Substitutions in an antibody Fv against a lipoyl-binding domain

The surface this antibody covered on its target, a lipoyl-binding domain-containing protein, was a patch of strands and loops, rich in proline and other nonpolar side chains, with several charged residues among them. All structures and binding outcomes here were computed, and none was measured.

Target sequence: MAFEFRFPDVGEGIHEGKIVEWLVKEGDYVETDQPFVKIETDKAVVELPAPKKGYVLKIFFERGATIHVGDVIAVFGEK

Starting design: VH: QVQLVQSGAEVKKPGASVKVSCKASGYTSTFYQMHWVRQAPGQGLEWMGYIQMFNGGTKYNEKFKGKATMTSDTSASTAYMELSSLRSDDTAVYYCARMLPYLNYFDYWGQGTTVTVSS VL: DIVMTQSPSTLSASVGDRVTITCKASQSISNELAWYQQKPGKAPKLLISDASDLESGVPSRFSGSGSGTEFTLTISSLQPDDFATYFCQQSNLGWTTFGQGTKLEIK

This is the structural model for those sequences.
Amino acid sequence: MAFEFRFPDVGEGIHEGKIVEWLVKEGDYVETDQPFVKIETDKAVVELPAPKKGYVLKIFFERGATIHVGDVIAVFGEK
Amino acid sequence: QVQLVQSGAEVKKPGASVKVSCKASGYTSTFYQMHWVRQAPGQGLEWMGYIQMFNGGTKYNEKFKGKATMTSDTSASTAYMELSSLRSDDTAVYYCARMLPYLNYFDYWGQGTTVTVSS
Amino acid sequence: DIVMTQSPSTLSASVGDRVTITCKASQSISNELAWYQQKPGKAPKLLISDASDLESGVPSRFSGSGSGTEFTLTISSLQPDDFATYFCQQSNLGWTTFGQGTKLEIK
Repeated sequence: MAFEFRFPDVGEGIHEGKIVEWLVKEGDYVETDQPFVKIETDKAVVELPAPKKGYVLKIFFERGATIHVGDVIAVFGEK
Repeated sequence: QVQLVQSGAEVKKPGASVKVSCKASGYTSTFYQMHWVRQAPGQGLEWMGYIQMFNGGTKYNEKFKGKATMTSDTSASTAYMELSSLRSDDTAVYYCARMLPYLNYFDYWGQGTTVTVSS
Repeated sequence: DIVMTQSPSTLSASVGDRVTITCKASQSISNELAWYQQKPGKAPKLLISDASDLESGVPSRFSGSGSGTEFTLTISSLQPDDFATYFCQQSNLGWTTFGQGTKLEIK
């Protein structure tokens, strides 16, 4: 079962971010709480933890890309 | 092993203030929110608000605006909640609990801090 | 605010009974409903997320169902360890409300 990860609305007037670095690749297995991407916002640079364990099935944005709230940025699931 | 360890019990007189701490360990991400939940004796759970650990942003339940002030020391992985102008009806157990913004539930809770306000 | 209403407020039951606790939301919350167990003097413990997803380590006699505005927590065969208070919870962008709680007592 695939899970679409969307860049979340956290409030605070934060509507976009920039991909600083992917910490995983397509095909990698991640554990719950494992950091998988580093995002720069106008407030801070943060690492996003994986919400559940599974395989990284797809990554939609490259390093340096701008992402917006609601964008699907990765898909996790079973192979 | 995720842990949220809160400061110890407090006994205060009406009009005083108290500052409760919640130290997180077992994870590194600052993307977690730290929420505060009140439970008066024999009562249910009452959400007070949260602090966003990565930037210090806060949201307060309207009922607790002016009563509670939430702050953080992100480098120490610690959240704080200060209660001001204490009254006897502020007597409760105060919990911290973590939430990822994209999950909408609390997977780990602190052990609770009992605050007793008596004249 | 989304009001969460639990029923019953108190439930008396015997070991081995099947019990059901209901939580009603004042507006649709899709499946974004969590259940917690709380024993006296202890913090709440997550049992179920997303209406039906059992937390790791939680016994399979616990189950959850529902969507929209009506949700149930079921214990299929009550054990001595299950006498506790149960809460439902929703959040919307961090704004959180709890049901008032259901105290499950030994008959």

Numbering runs sequentially along each chain and follows no antibody scheme.

The first design carried heavy-chain T30I in CDR-H1, where the threonine only grazed target Val46. Predicted affinity fell sharply, and the complex could not be modelled with confidence. So slight a contact does not explain the loss, though the loop may need a small or polar residue here.

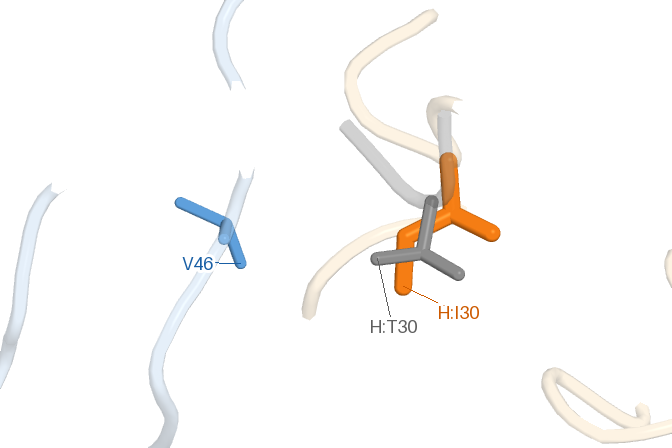
Heavy-chain T30I near target Val46, with the old side chain in gray, the new one in orange and the target in blue. Each close-up shows one of several predicted models, with close polar atoms joined by dashes; only those that persist from model to model count as bonds in the text.

Heavy-chain R98S, in CDR-H3, replaced an arginine that formed a salt bridge with target Asp33. This was a much poorer predicted binder than the start. No reliable placement emerged, probably because serine has neither the charge nor the reach to pair with that aspartate.

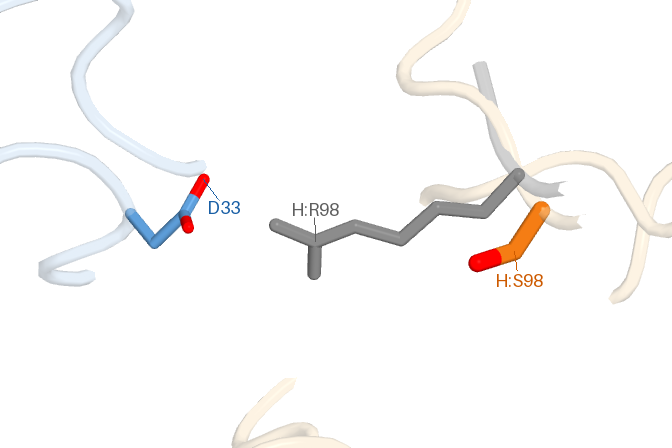
Heavy-chain R98S with target Asp33.

In CDR-H2, heavy-chain F54V exchanged a ring that rested against target Ile14 and Val46. The predicted effect was strongly negative, and the binding mode became uncertain. Valine is also hydrophobic, but presumably too short to cover the same surface.

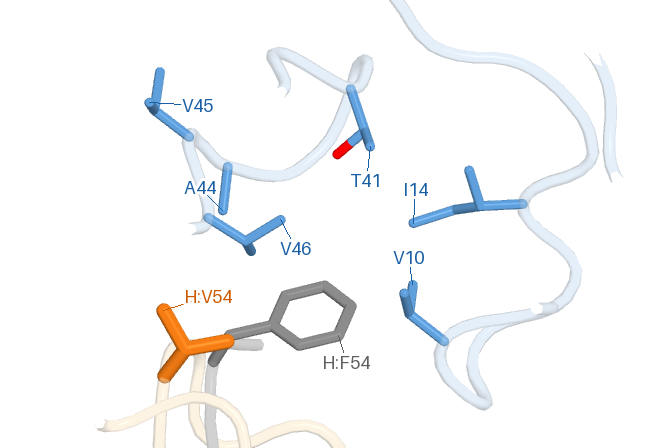
Heavy-chain F54V among target residues including Val10, Ile14 and Val46.

Next door, heavy-chain N55D altered an asparagine in marginal contact with target Glu12, Ile14 and Lys43. Predicted affinity decreased greatly, with no dependable model of the complex. Aspartate has nearly the same shape, so repulsion from target Glu12 is a plausible cause.

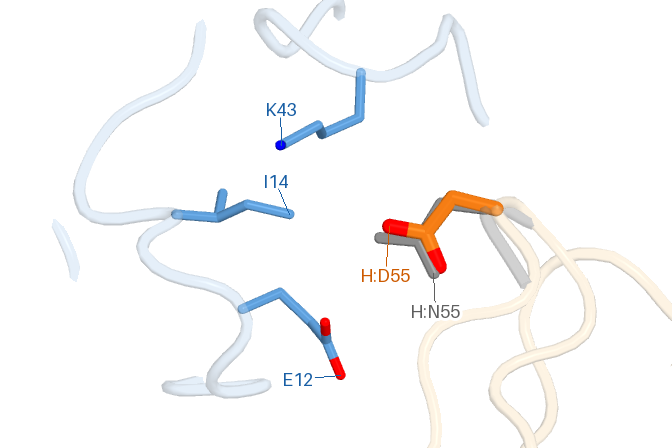
Heavy-chain N55D, overlaid on the earlier design's pose, with target Glu12, Ile14 and Lys43.

Heavy-chain Y102M changed a CDR-H3 tyrosine that lay against target Phe5, Pro8 and Pro51 and hydrogen-bonded to the backbone of target Pro49. Predicted affinity rose greatly, making this the best design so far. Methionine gave up the hydrogen bond but still touched target Phe5 and Pro8. Meanwhile, heavy-chain Leu100 reached target Pro51, and heavy-chain Tyr27 and Tyr32 settled against target Asp33. A flexible nonpolar side chain may have let the neighbouring residues seat more closely than the rigid ring did.

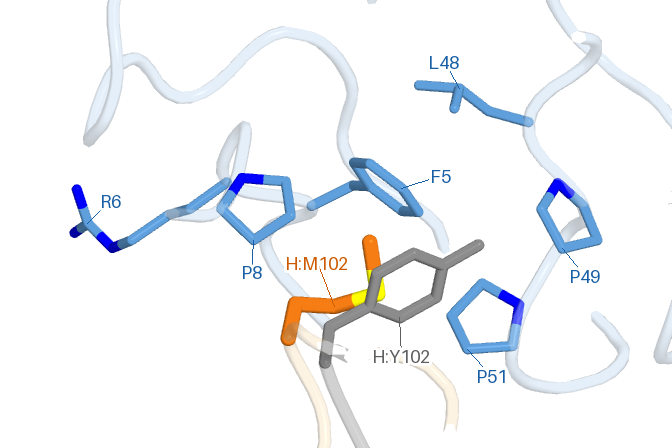
Heavy-chain Y102M with target residues including Phe5, Pro8, Pro49 and Pro51.

On that background came heavy-chain N55S, at an asparagine that now hydrogen-bonded to target Glu12. The design was expected to be a stronger binder and became the best so far, so both substitutions were carried forward. Serine kept the hydrogen bond and added contact with target Lys43. A small, neutral hydroxyl probably fitted more easily beside these charged residues.

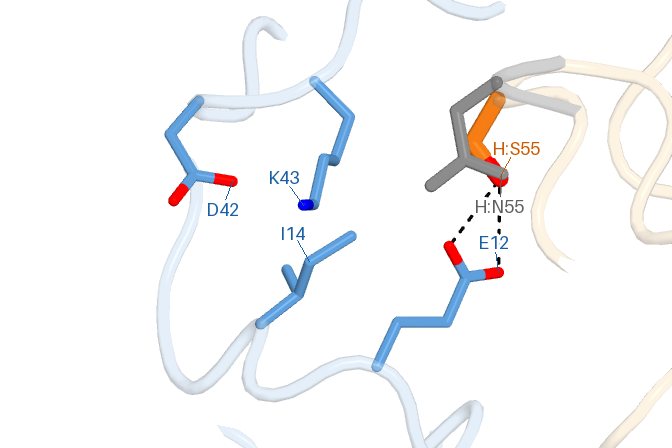
Heavy-chain N55S with target Glu12, Ile14, Asp42 and Lys43.

Heavy-chain T30L replaced the CDR-H1 threonine that brushed target Val46. It gave a much poorer predicted binder than the best design so far. Leucine found no consistent partner. Although heavy-chain Gln52 gained hydrogen bonds, heavy-chain Ser29 lost its packing with target Pro49, and heavy-chain Tyr32 left target Asp33. As with isoleucine, extra nonpolar bulk may have disturbed the loop.

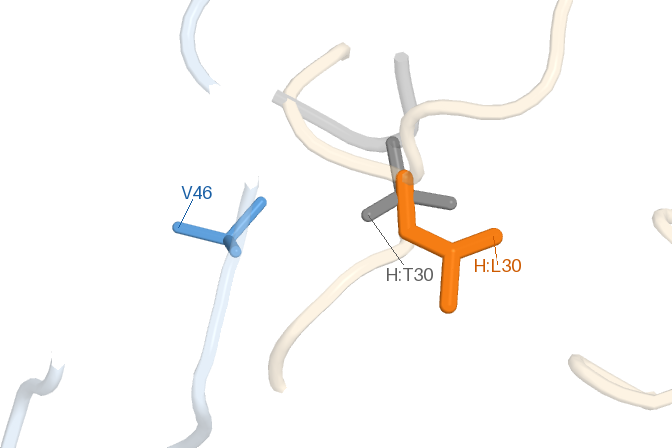
Heavy-chain T30L beside target Val46.

Heavy-chain Q33Y put a ring in place of a CDR-H1 glutamine that lightly touched target Val10. Predicted affinity fell steeply. The tyrosine hydrogen-bonded to the backbone of target Asp9, but the antibody shifted, and heavy-chain Tyr32 lost both target Asp33 and Pro49. Making room for the ring apparently cost more than the new contacts returned.

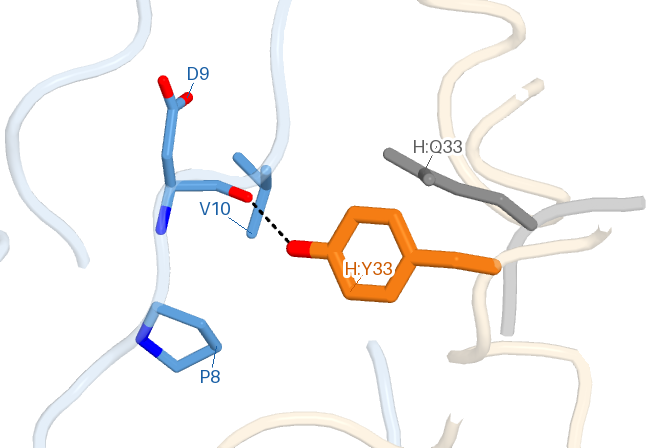
Heavy-chain Q33Y with target Pro8, Asp9 and Val10.

Light-chain S52T changed a CDR-L2 serine that had no regular contact with the target. Predicted affinity was essentially unchanged, and the substitution was not kept. Threonine made no lasting contact either, which likely explains the indifference.

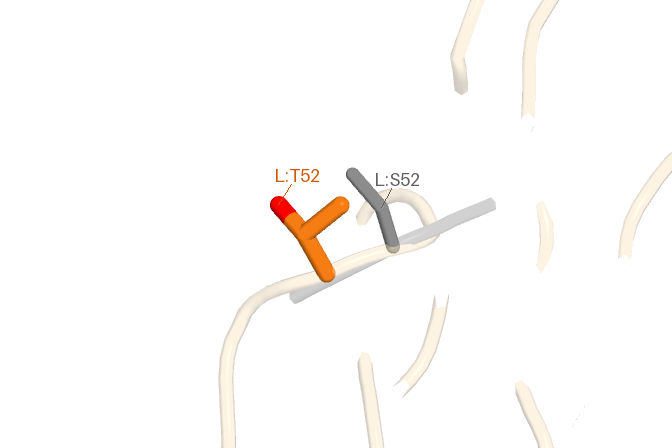
Light-chain S52T, with no target residue near enough to draw.

Heavy-chain Y32E replaced the CDR-H1 tyrosine that hydrogen-bonded to target Asp33 and leaned on both it and target Pro49. The design was expected to be a far weaker binder. Glutamate did not engage the target, and heavy-chain Ser29 and Ser55 lost their hydrogen bonds. A new salt bridge from light-chain Asp50 to target Lys52 did not compensate. Losing the ring and placing an acid near target Asp33 probably both hurt.

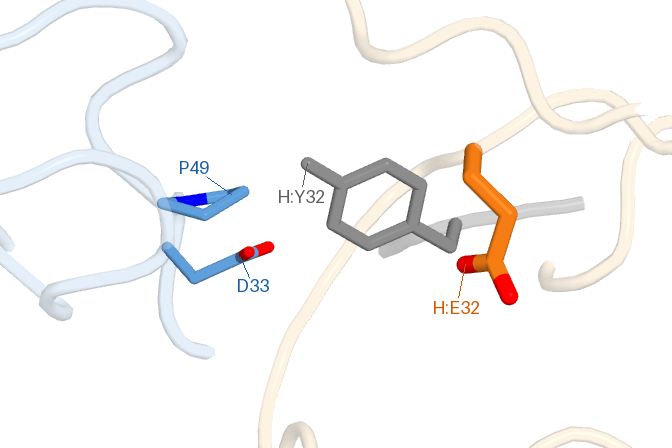
Heavy-chain Y32E with target Asp33 and Pro49.

Heavy-chain Y50F removed the hydroxyl from a CDR-H2 tyrosine that just reached target Val10. The predicted effect was about neutral, and the tyrosine stayed. Phenylalanine made the same faint contact, while heavy-chain Lys59 gained a hydrogen bond to the backbone of target Gly11. The hydroxyl seems to have contributed little.

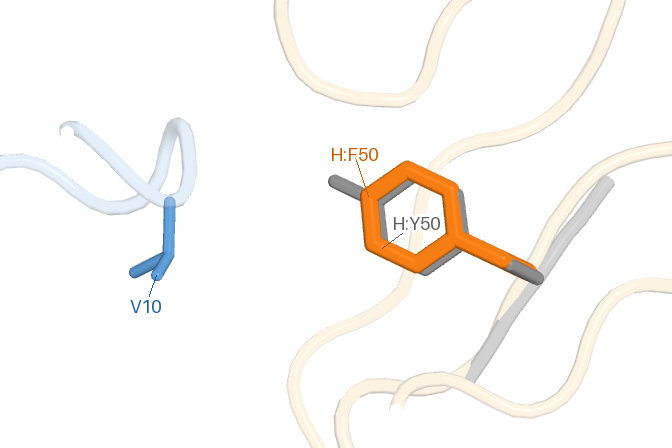
Heavy-chain Y50F beside target Val10.

Heavy-chain M102A shortened the methionine lying against target Phe5 and Pro8. Predicted affinity decreased sharply, and the antibody could not be placed reliably. Taken with the tyrosine comparison, this suggests that methionine supplied useful nonpolar contact of its own, beyond simply removing a ring.

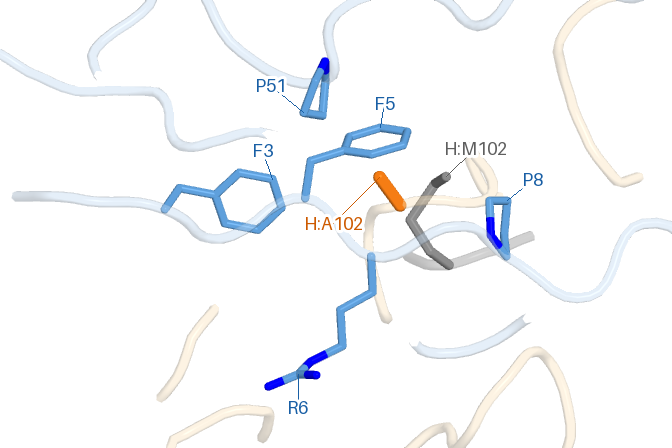
Heavy-chain M102A with target residues including Phe3, Phe5 and Pro8.

Heavy-chain L100W enlarged the CDR-H3 leucine that sat against target Pro49 and Pro51. The result was a much poorer predicted binder. Tryptophan touched both prolines plus target Phe5 and Pro8, but the antibody moved. Heavy-chain Ser29 and Phe31 lost target Pro49, and the serine's hydrogen bond to the backbone of target Glu47 broke. The large ring may have levered CDR-H1 out of position.

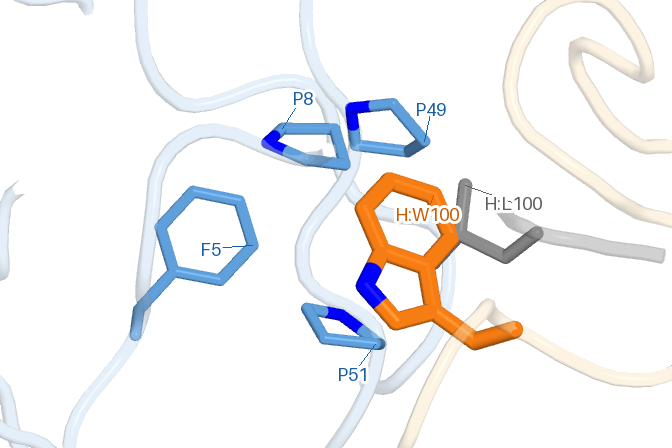
Heavy-chain L100W with target Phe5, Pro8, Pro49 and Pro51.

Heavy-chain L100R put a charge in place of the same proline-facing leucine. The predicted effect was strongly negative, and no trustworthy arrangement of the complex resulted. The proline rings would presumably offer a partly buried arginine little in exchange for lost water.

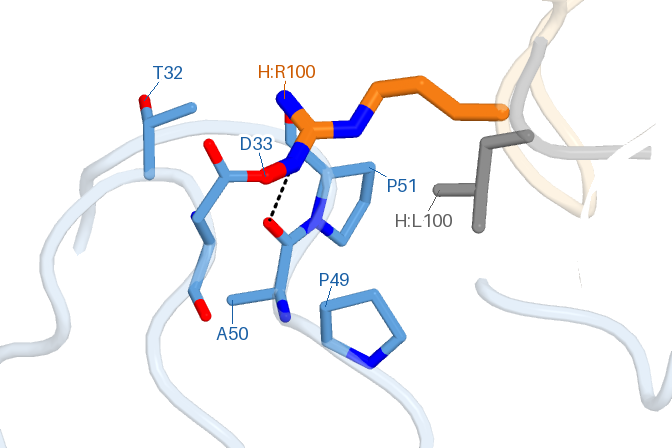
Heavy-chain L100R with target residues including Asp33, Pro49 and Pro51.

Heavy-chain Y32R introduced a positive charge where tyrosine contacted target Asp33 and Pro49. Predicted affinity fell a long way. Arginine formed no stable contact, even with the aspartate. CDR-H3 contacts rearranged, and heavy-chain Ser55 lost target Glu12 and Lys43. Since both charges fared badly, the tyrosine's shape and hydroxyl were probably what mattered.

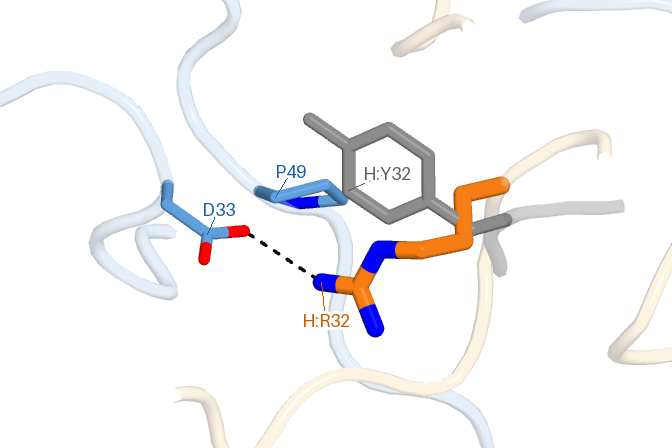
Heavy-chain Y32R with target Asp33 and Pro49.

Heavy-chain Y27Q replaced another CDR-H1 tyrosine resting against target Asp33. This design was expected to be a much weaker binder. Glutamine scarcely reached the aspartate, and heavy-chain Tyr32 lost its hold on target Asp33 and Pro49, although CDR-H3 gained contacts. The ring of heavy-chain Tyr27 may have helped position its fellow tyrosine.

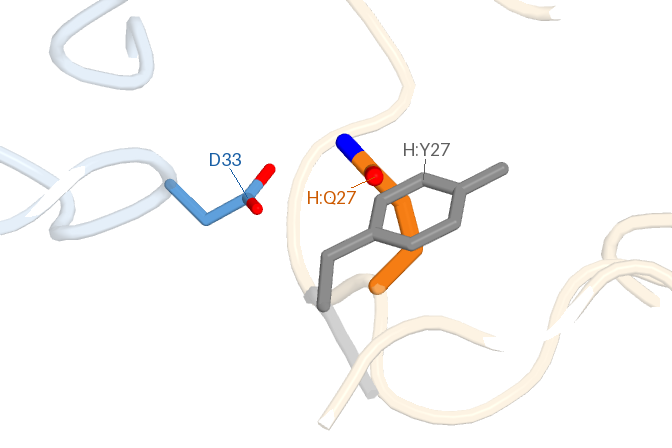
Heavy-chain Y27Q beside target Asp33.

Heavy-chain L100I swapped the leucine on target Pro49 and Pro51 for its isomer. Predicted affinity decreased greatly. Isoleucine retained only target Pro49, while heavy-chain Ser29 lost that proline and heavy-chain Tyr32 lost target Asp33. Branching closer to the backbone probably spoiled the fit, suggesting that hydrophobicity alone was not enough.

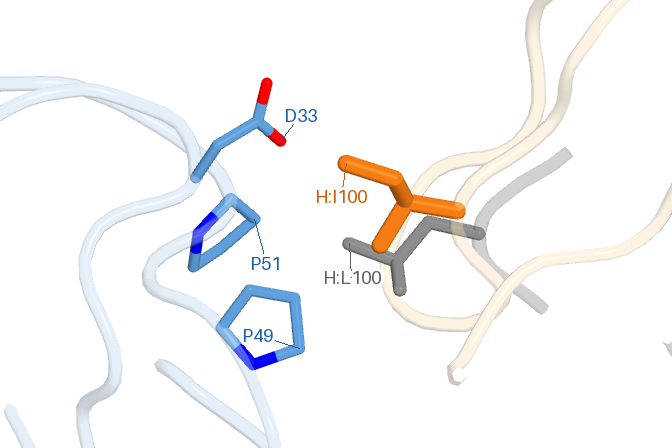
Heavy-chain L100I with target Asp33, Pro49 and Pro51.

The best design overall was heavy-chain N55S+Y102M, a far better predicted binder than the start, with a confidently modelled interface.

Final design: VH: QVQLVQSGAEVKKPGASVKVSCKASGYTSTFYQMHWVRQAPGQGLEWMGYIQMFSGGTKYNEKFKGKATMTSDTSASTAYMELSSLRSDDTAVYYCARMLPMLNYFDYWGQGTTVTVSS VL: DIVMTQSPSTLSASVGDRVTITCKASQSISNELAWYQQKPGKAPKLLISDASDLESGVPSRFSGSGSGTEFTLTISSLQPDDFATYFCQQSNLGWTTFGQGTKLEIK

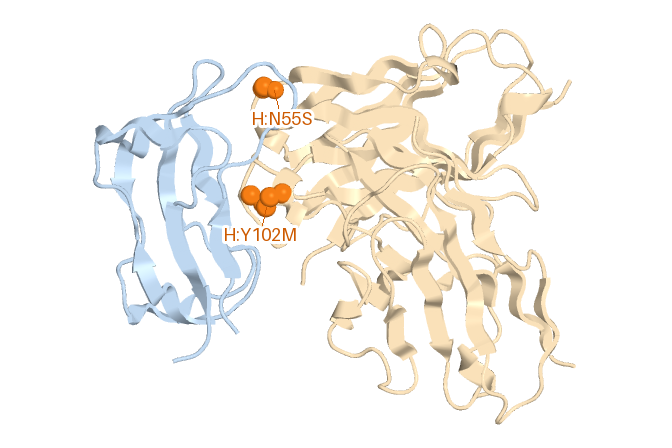
The whole final complex, with the target in pale blue, the binder in pale orange and the side chains of heavy-chain N55S+Y102M as orange spheres.

Against this target, the predictions favored closely fitted nonpolar side chains, mostly from the heavy chain. These were heavy-chain Leu100 on target Pro49 and Pro51, the flexible heavy-chain Met102 on target Phe5 and Pro8, and the aromatic heavy-chain Phe54 on target Ile14 and Val46. Heavy-chain Phe31 also covered much of the nonpolar patch, but was never varied. Around target Asp33, the favored arrangement was a salt bridge from heavy-chain Arg98 together with the rings of heavy-chain Tyr27 and Tyr32. Beside target Glu12 and Lys43, it was the small, neutral heavy-chain Ser55.

The predictions argued against added bulk at heavy-chain positions 30, 33 and 100, against shortening the main contact residues, and against charge at heavy-chain position 32, an acid at 55 or arginine at 100. They favored preserving how CDR-H1 sat on target Asp33 and Pro49, since contacts gained elsewhere never made up for disturbing it.